Mutating a minibinder against phosphopantetheine adenylyltransferase

The surface this binder covered on phosphopantetheine adenylyltransferase from Mollicutes consists of an exposed β-strand edge, flanking helices with hydrophobic patches, and a highly charged loop. The 73-residue minibinder paired its third strand with that edge and laid its second helix alongside. All structures and binding effects described here were computed, so none should be taken as an experimental result.

Target sequence: MKIAIYPGSFDPFHQGHLNVVRKASLLFDRLYIVVSRNINKTTSFKLDSRVRLITEVTKDIKNVEVIRNDDKLTTDIAKLVDAKYIIRGLRNKNDFDYELAYYDGFKSLDPNIEVIYFISSSQTRALSSSTIKEIEFFKKD

Starting binder: GRYTFSNAEDALRGLRELLPRMGPEPLRVTVITTDMDDPDKVASFARRNGYSFVVLYGPERHVVEIFKGRMRR

Predicted starting complex, target first:
Amino acid sequence: MKIAIYPGSFDPFHQGHLNVVRKASLLFDRLYIVVSRNINKTTSFKLDSRVRLITEVTKDIKNVEVIRNDDKLTTDIAKLVDAKYIIRGLRNKNDFDYELAYYDGFKSLDPNIEVIYFISSSQTRALSSSTIKEIEFFKKD
Amino acid sequence: GRYTFSNAEDALRGLRELLPRMGPEPLRVTVITTDMDDPDKVASFARRNGYSFVVLYGPERHVVEIFKGRMRR
């Protein structure tokens, strides 16, 4: 049974996050969206409110459940639900160094866990002329 | 011991009865409910009393687990 977690603060949860959830839900038998408290904010934008929204917008995806995370490490939650995979989104190259450090942290805590990255669409990234030509070339015939 | 309840009211009543009688032994309490408001009520009780807990929200039902003592690995 292939189980994955998708951790984040999701403050707020948006269409980019939902796209990752939909993609991951097709690859795994169970996906847990792990909603964590945002340590870097001074206000308590309610964890319950984020969980309620995420549960409502994902309730039509049968293999998705939401975990409220008040105080646990991501790898501890993975062990609780027997997940061997952590799902992450990657928006742009500015996130990459942060995600490498995050990956290294996960592997130091649990060397058997795998991290899977989905490239998030970016409204600010434009297709290059060479990319357009390559797409057109492979679409012939 | 392991206990299962189907709503916050019954779970909180049961917990209040169990806590005075329990020694240092491990406790696991599970609440399985269809009411989206129940998990927070139970989790708030657990937090106030220093228990560990986990809350899961599913498409049809929701689960709170409360732990005292050794946690599951």
């Amino acid at each position: 049974m292939k189980i994955a977690i998708y951790p984040g603060s999701f403050d707020p949860f948006h269409q980019g996050h939902l796209n990752v959830v939909r993609k991951a839900s097709l690859l795994f038998d169970r996906l847990y969206i792990v909603v964590s408290r945002n340590i870097n904010k001074t206000t308590s934008f309610k964890l319950d409110s984020r969980v309620r929204l995420i549960t409502e917008v994902t309730k039509d995806i049968k293999n998705v459940e939401v975990i409220r995370n008040d105080d646990k490490l991501t790898t501890d939650i993975a062990k609780l639900v027997d997940a061997k995979y952590i799902i992450r989104g990657l928006r742009n190259k500015n996130d990459f160094d942060y995600e490498l450090a995050y990956y290294d942290g996960f592997k130091s805590l649990d060397p058997n866990i795998e991290v899977i990255y989905f490239i998030s669409s970016s409204q600010t990234r434009a297709l290059s002329s060479s990319t357009i030509k390559e797409i057109e070339f492979f679409k012939k015939d | 011991g392991r206990y299962t309840f189907s709503n916050a009211e019954d779970a909180l009543r049961g917990l209040r009865e169990l806590l005075p009688r329990m020694g240092p032994e491990p406790l696991r309490v599970t609440v399985i409910t269809t009411d989206m408001d129940d998990p927070d009520k139970v989790a708030s009780f657990a937090r106030r009393n220093g228990y560990s807990f986990v809350v899961l929200y599913g498409p049809e039902r929701h689960v709170v687990e409360i732990f005292k003592g050794r946690m599951r690995r």

Each variant was compared with its parent, the best design up to that point. Residues belong to the binder unless labelled as the target's.

1. M36Q replaced a helix 2 methionine that rested against target R52 and T55. Predicted target binding diminished in this mutant, and the starting design remained the parent. The variant could not be placed reliably, so its contacts are unknown, but a polar amide may be a poor substitute for methionine's nonpolar packing.

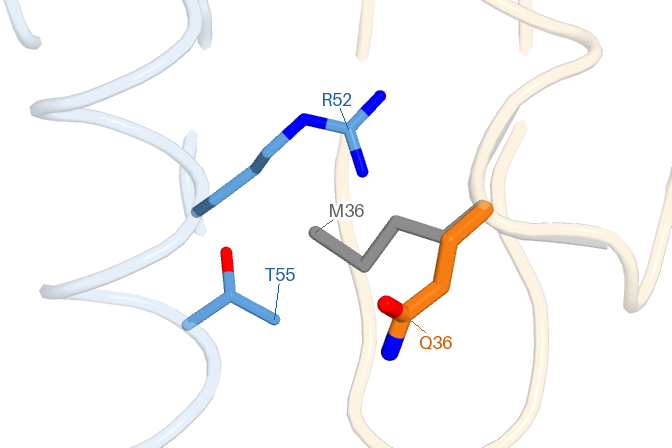
M36Q overlaid on the parent's pose, with the old side chain in gray, the new one in orange, and target R52 and T55 in blue. Only one of the repeated predictions is pictured each time, with dashes for its possible hydrogen bonds; the discussion ignores those that don't recur across predictions.

2. V55Y changed a strand 3 valine that made a backbone hydrogen bond with target R68 and also lay against that residue. The computed verdict was an impaired binder, and the mutation was dropped. No dependable pose emerged. Tyrosine may simply be too large for the space beside the paired strands.

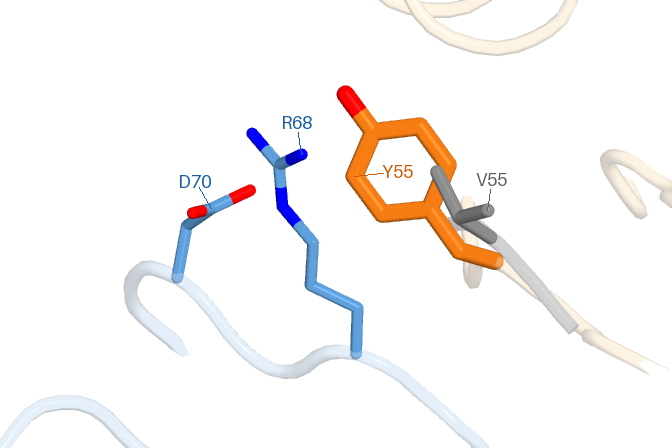
V55Y beside target R68 and D70.

3. D37N, A43L, V55L and L56G came together. D37 had formed a salt bridge with target R52, A43 had grazed target R68, V55 had paired with that same arginine, and L56 had touched target Y32 and I67. Predicted engagement of the target waned, and the parent stayed. With no trustworthy structure, the cause is open, although losing a charge and putting a flexible glycine into the pairing strand are both plausible costs.

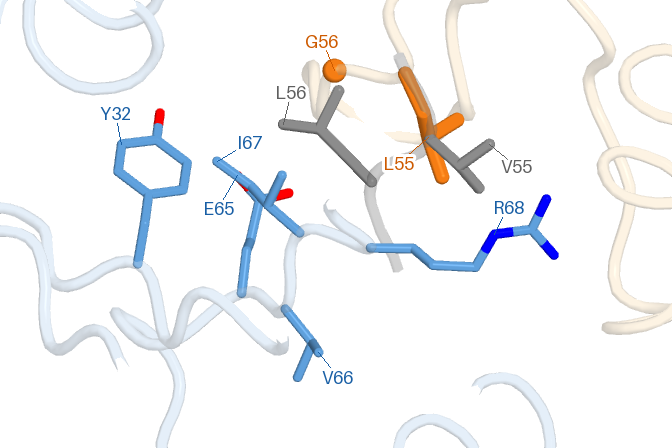
V55L and L56G overlaid on the parent's pose, near target Y32 and E65 through R68.

4. M36P and F53Y altered the methionine against target R52 and T55 and a phenylalanine that lay on target D70, with a backbone hydrogen bond to target K72. Carrying both, the modelled complex appeared less stable than the parent's, so neither was kept. Its geometry was uncertain. Proline could have distorted helix 2, but its effect cannot be separated from that of the added hydroxyl.

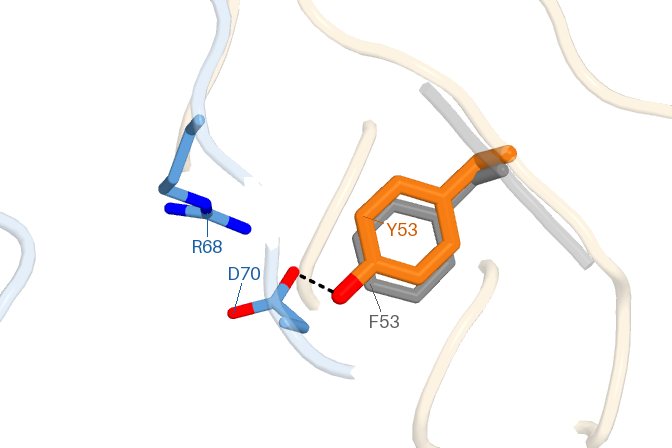
F53Y beside target R68 and D70.

5. V55D put an acid in place of the valine lying against target R68. The variant was predicted to bind worse and was set aside. A salt bridge might seem attractive here, but there was no reliable pose to support one. Aspartate is a poor strand former, and together with V55Y this suggests a preference for a compact, nonpolar side chain.

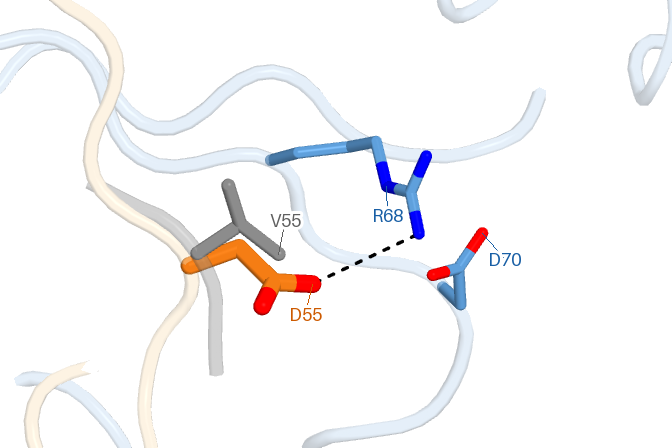
V55D beside target R68 and D70.

6. L56F exchanged the strand 3 leucine that touched target Y32 and I67. Predicted binding was greatly enhanced, and this mutant became the parent. The ring retained target I67 and reached target L80 and V81, while Y57 gained contact with target R68 and F67 with target L80. The larger side chain probably covered more of the hydrophobic patch between the target's strand and helix.

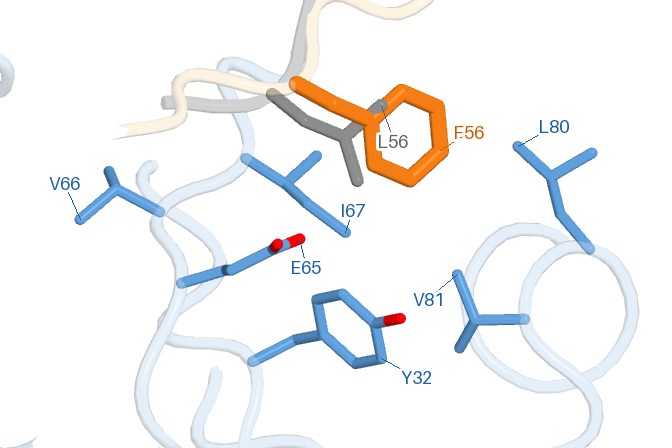
L56F among target Y32, E65, V66, I67, L80 and V81.

7. D37P and Y57E replaced the aspartate bridging to target R52 and a tyrosine that touched target V51 and R68 while pairing with the backbone of target V66. The predicted verdict was a severely impaired binder, leaving the L56F parent in place. No convincing complex was obtained. A helical proline and the loss of aromatic packing could each have contributed.

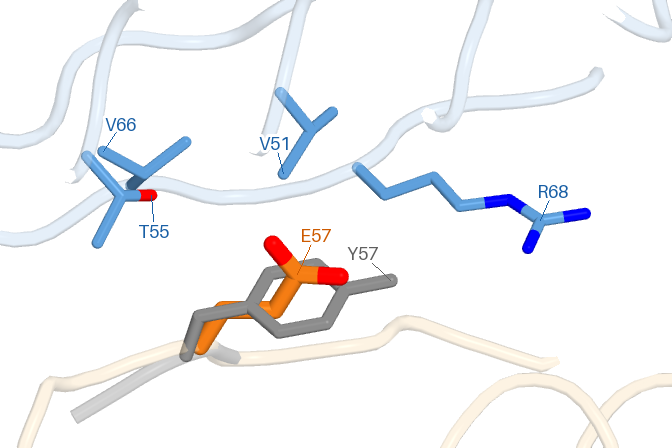
Y57E overlaid on the parent's pose, with target V51, T55, V66 and R68.

8. I32E, M36L, V55I and E65I were combined. I32 had no consistent target contact, M36 touched target V51, R52 and T55, V55 paired with target R68, and E65 brushed target L80. Computed engagement waned sharply, and the set was discarded. L36 held only target R52, I55 kept valine's contacts, I65 settled against target L80, and F53 gained target R68. Reduced packing at position 36, or a new charge disturbing the binder's fold at position 32, may have outweighed the additions.

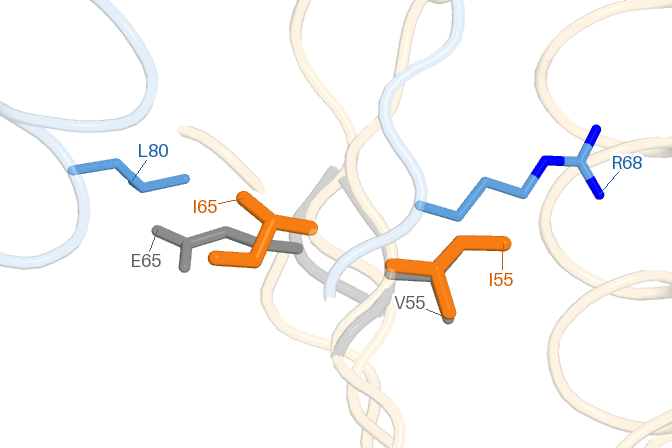
V55I and E65I with target R68 and L80.

9. S52D and P59R changed a strand 3 serine hydrogen-bonded to target K72 and a loop proline with no regular partner. With this pair, the modelled complex appeared more stable, and the variant became the parent. D52 formed a salt bridge with target K72, though close to the like charge of target D71, and R59 bridged to target D60. M71 gained target K72 and D76, while F53, V54 and F67 each gave up some packing. Either new charge pair could explain the improvement.

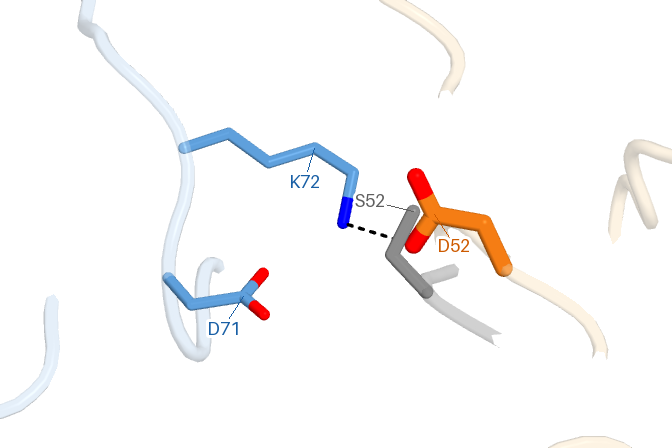
S52D beside target D71 and K72.

10. K41R and M71R replaced a helix 2 lysine without lasting target contact and a loop methionine resting on target K72, D76 and L80. The variant was predicted to bind far worse and was not kept. Neither arginine held on to the target, and the binder shifted position. Losing methionine's packing seems the likelier cause, although it was not tested alone.

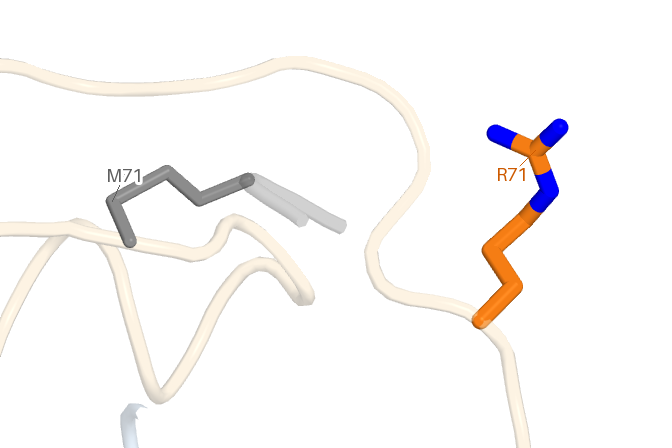
M71R, with the parent binder overlaid on the variant's pose.

11. K41R and V55I were joined by two reversions, D52S and F56L. In the parent, K41 had no steady partner, D52 bridged to target K72, V55 paired with target R68, and F56 touched target Y32, I67, L80 and V81. Predicted binding was enhanced, making this mutant the parent. In a shifted pose, S52 hydrogen-bonded to target D71, I55 kept target R68, L56 touched only target I67, and R41 stayed free. F53 gained packing against target R68 and D70 and traded its bond to target K72 for backbone pairing with target D70. That extended pairing may have offset packing lost at positions 36, 56 and 67, but no single mutation can be credited.

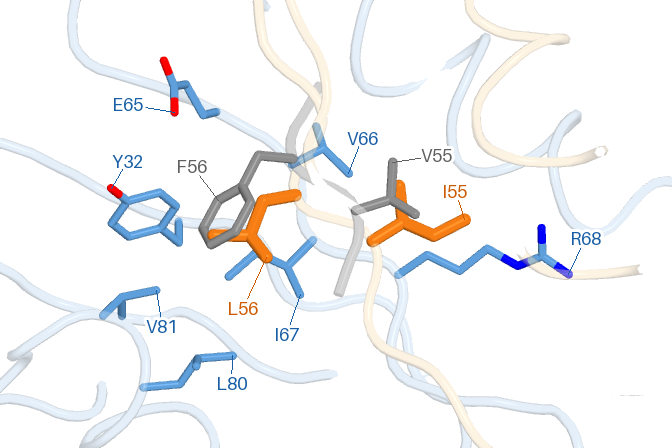
F56L and V55I with target Y32, E65 through R68, L80 and V81.

12. M36P, D40E, V54I and E65I came next. M36 had touched target T55, D40 had bridged to target R68, V54 had nestled against target K72, I77 and L80, and E65 had skimmed target K72 and L80. The computed verdict was a much poorer binder, so the parent stood. The new contacts could not be established. Proline in helix 2 was again a suspect, and isoleucine might also have crowded position 54.

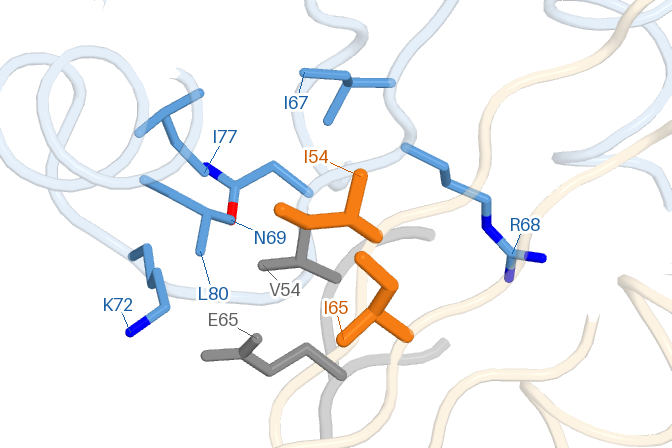
V54I and E65I overlaid on the parent's pose, near target I67, R68, N69, K72, I77 and L80.

13. M36E, V54G, R59L and E65V changed the methionine on target T55, the valine on target K72, I77 and L80, the arginine hydrogen-bonded to the backbone of target K59 and I61, and the glutamate grazing target K72 and L80. Predicted engagement fell steeply, and none was carried forward. No pose was credible enough to interpret, but the combination probably sacrificed both nonpolar packing and arginine's hydrogen bonds.

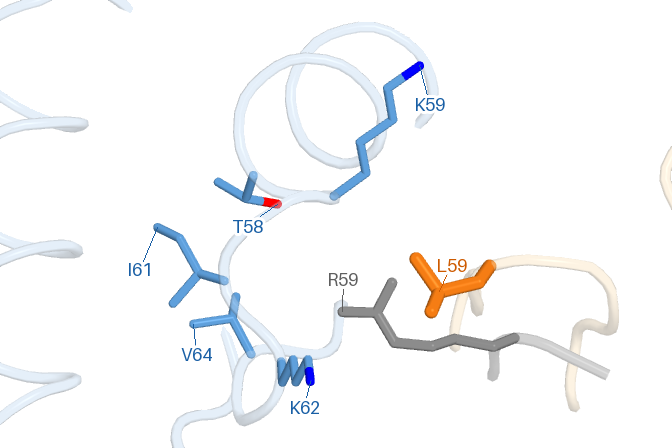
R59L overlaid on the parent's pose, with target T58, K59, I61, K62 and V64.

14. D40K and R70K reversed the charge facing target R68 and swapped a loop arginine that only just reached target D71. The modelled complex appeared about as stable as before, and the parent was retained. K40 found a salt bridge with target D48, albeit near the positive target R52, while K70 remained peripheral. M36 and R59 gained packing, but F53 lost its contact with target R68 and its backbone pairing with target D70. Gains and losses may have roughly cancelled.

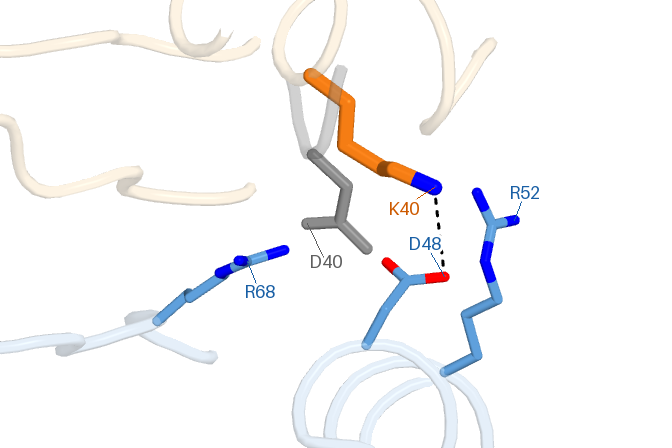
D40K among target D48, R52 and R68.

15. S52R replaced the serine hydrogen-bonded to target D71. The variant was predicted to bind worse and was dropped. The arginine formed a salt bridge with target D71 but sat near target K72. Meanwhile D40 switched from target R68 to target R52, and F53 lost its backbone pairing with target D70. With opposite charges adjacent on this target loop, either charge at position 52 probably meets some repulsion, and arginine's bulk may also have disturbed the pairing.

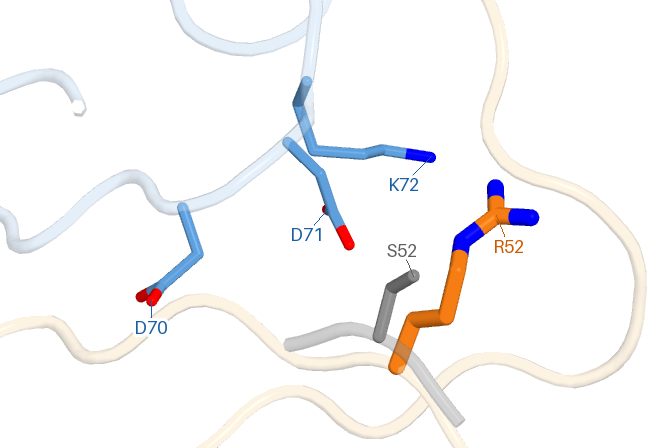
S52R beside target D70, D71 and K72.

16. G69K added a side chain to a loop glycine in glancing contact with target D71. Predicted binding was preserved in the mutant, and the parent did not change. The lysine also made only marginal contact with that aspartate, suggesting that a nearby opposite charge adds little unless the two actually pair.

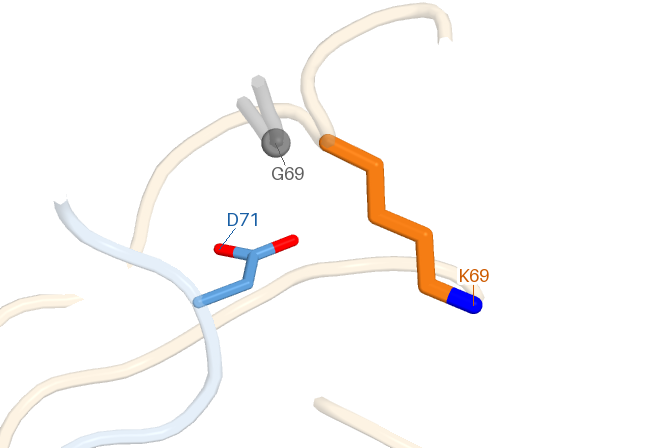
G69K near target D71.

17. D40Y, R47Y, F53Y and R70Y introduced four tyrosines. D40 had bridged to target R68, R47 had bridged to target D70 while near target R37, F53 had lain across target R68 and D70, and R70 had brushed target D71. The predicted verdict was a heavily impaired binder, which was set aside. Its placement was unresolved. Replacing salt-bridging residues with bulky rings plausibly cost both charge complementarity and fit.

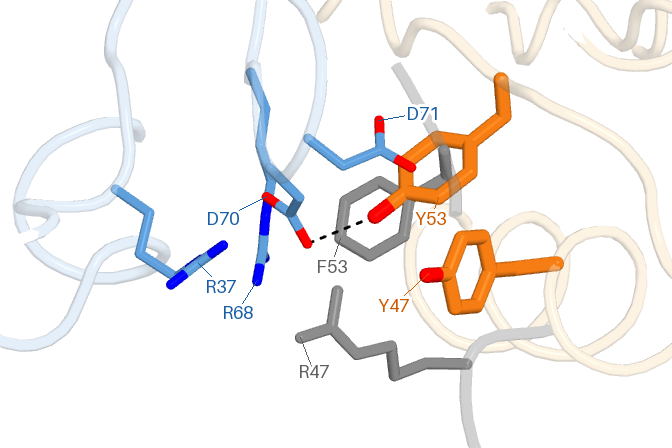
F53Y and R47Y with target R37, R68, D70 and D71.

The best design overall was variant 11. It differed from the start by K41R, V55I and P59R, was predicted to bind far better, and had a confidently modelled interface.

Final binder: GRYTFSNAEDALRGLRELLPRMGPEPLRVTVITTDMDDPDRVASFARRNGYSFVILYGRERHVVEIFKGRMRR

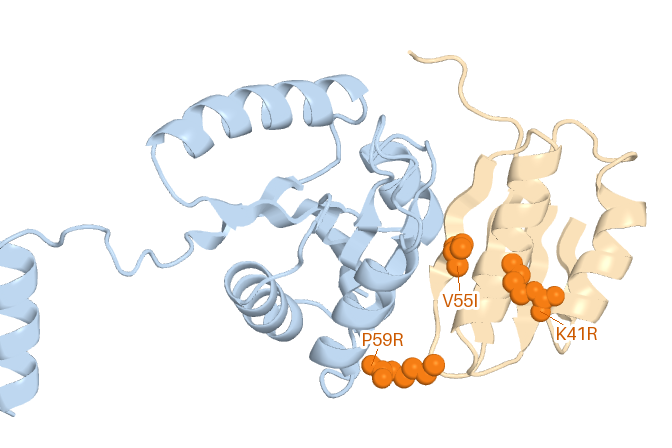
The final complex, with the target in pale blue, the binder in pale orange, and side chains that differ from the start as orange spheres.

For this target, the predictions favor a binder strand whose positions 53, 55 and 57 pair with the backbone of target D70, R68 and V66. The best design had aromatics at 53 and 57, valine at 54 against target I77 and L80, and a β-branched hydrophobe at 55. Position 56 suits a hydrophobe over target I67: phenylalanine was much better in the direct comparison, although leucine served in the final, shifted pose.

Around that strand, the predictions favor methionine at 36, a small polar residue at 52, and arginine at 59 within reach of the target backbone. D37, D40 and R47 complemented target R52, R68 and D70, though lysine at 40 found an alternative partner. The clearest things to avoid are tyrosine or aspartate at 55, glutamine at 36 and arginine at 52, each tested alone. Prolines in helix 2, glycines in strand 3 and arginine at 71 also look unfavorable, with the caveat that they appeared only alongside other mutations.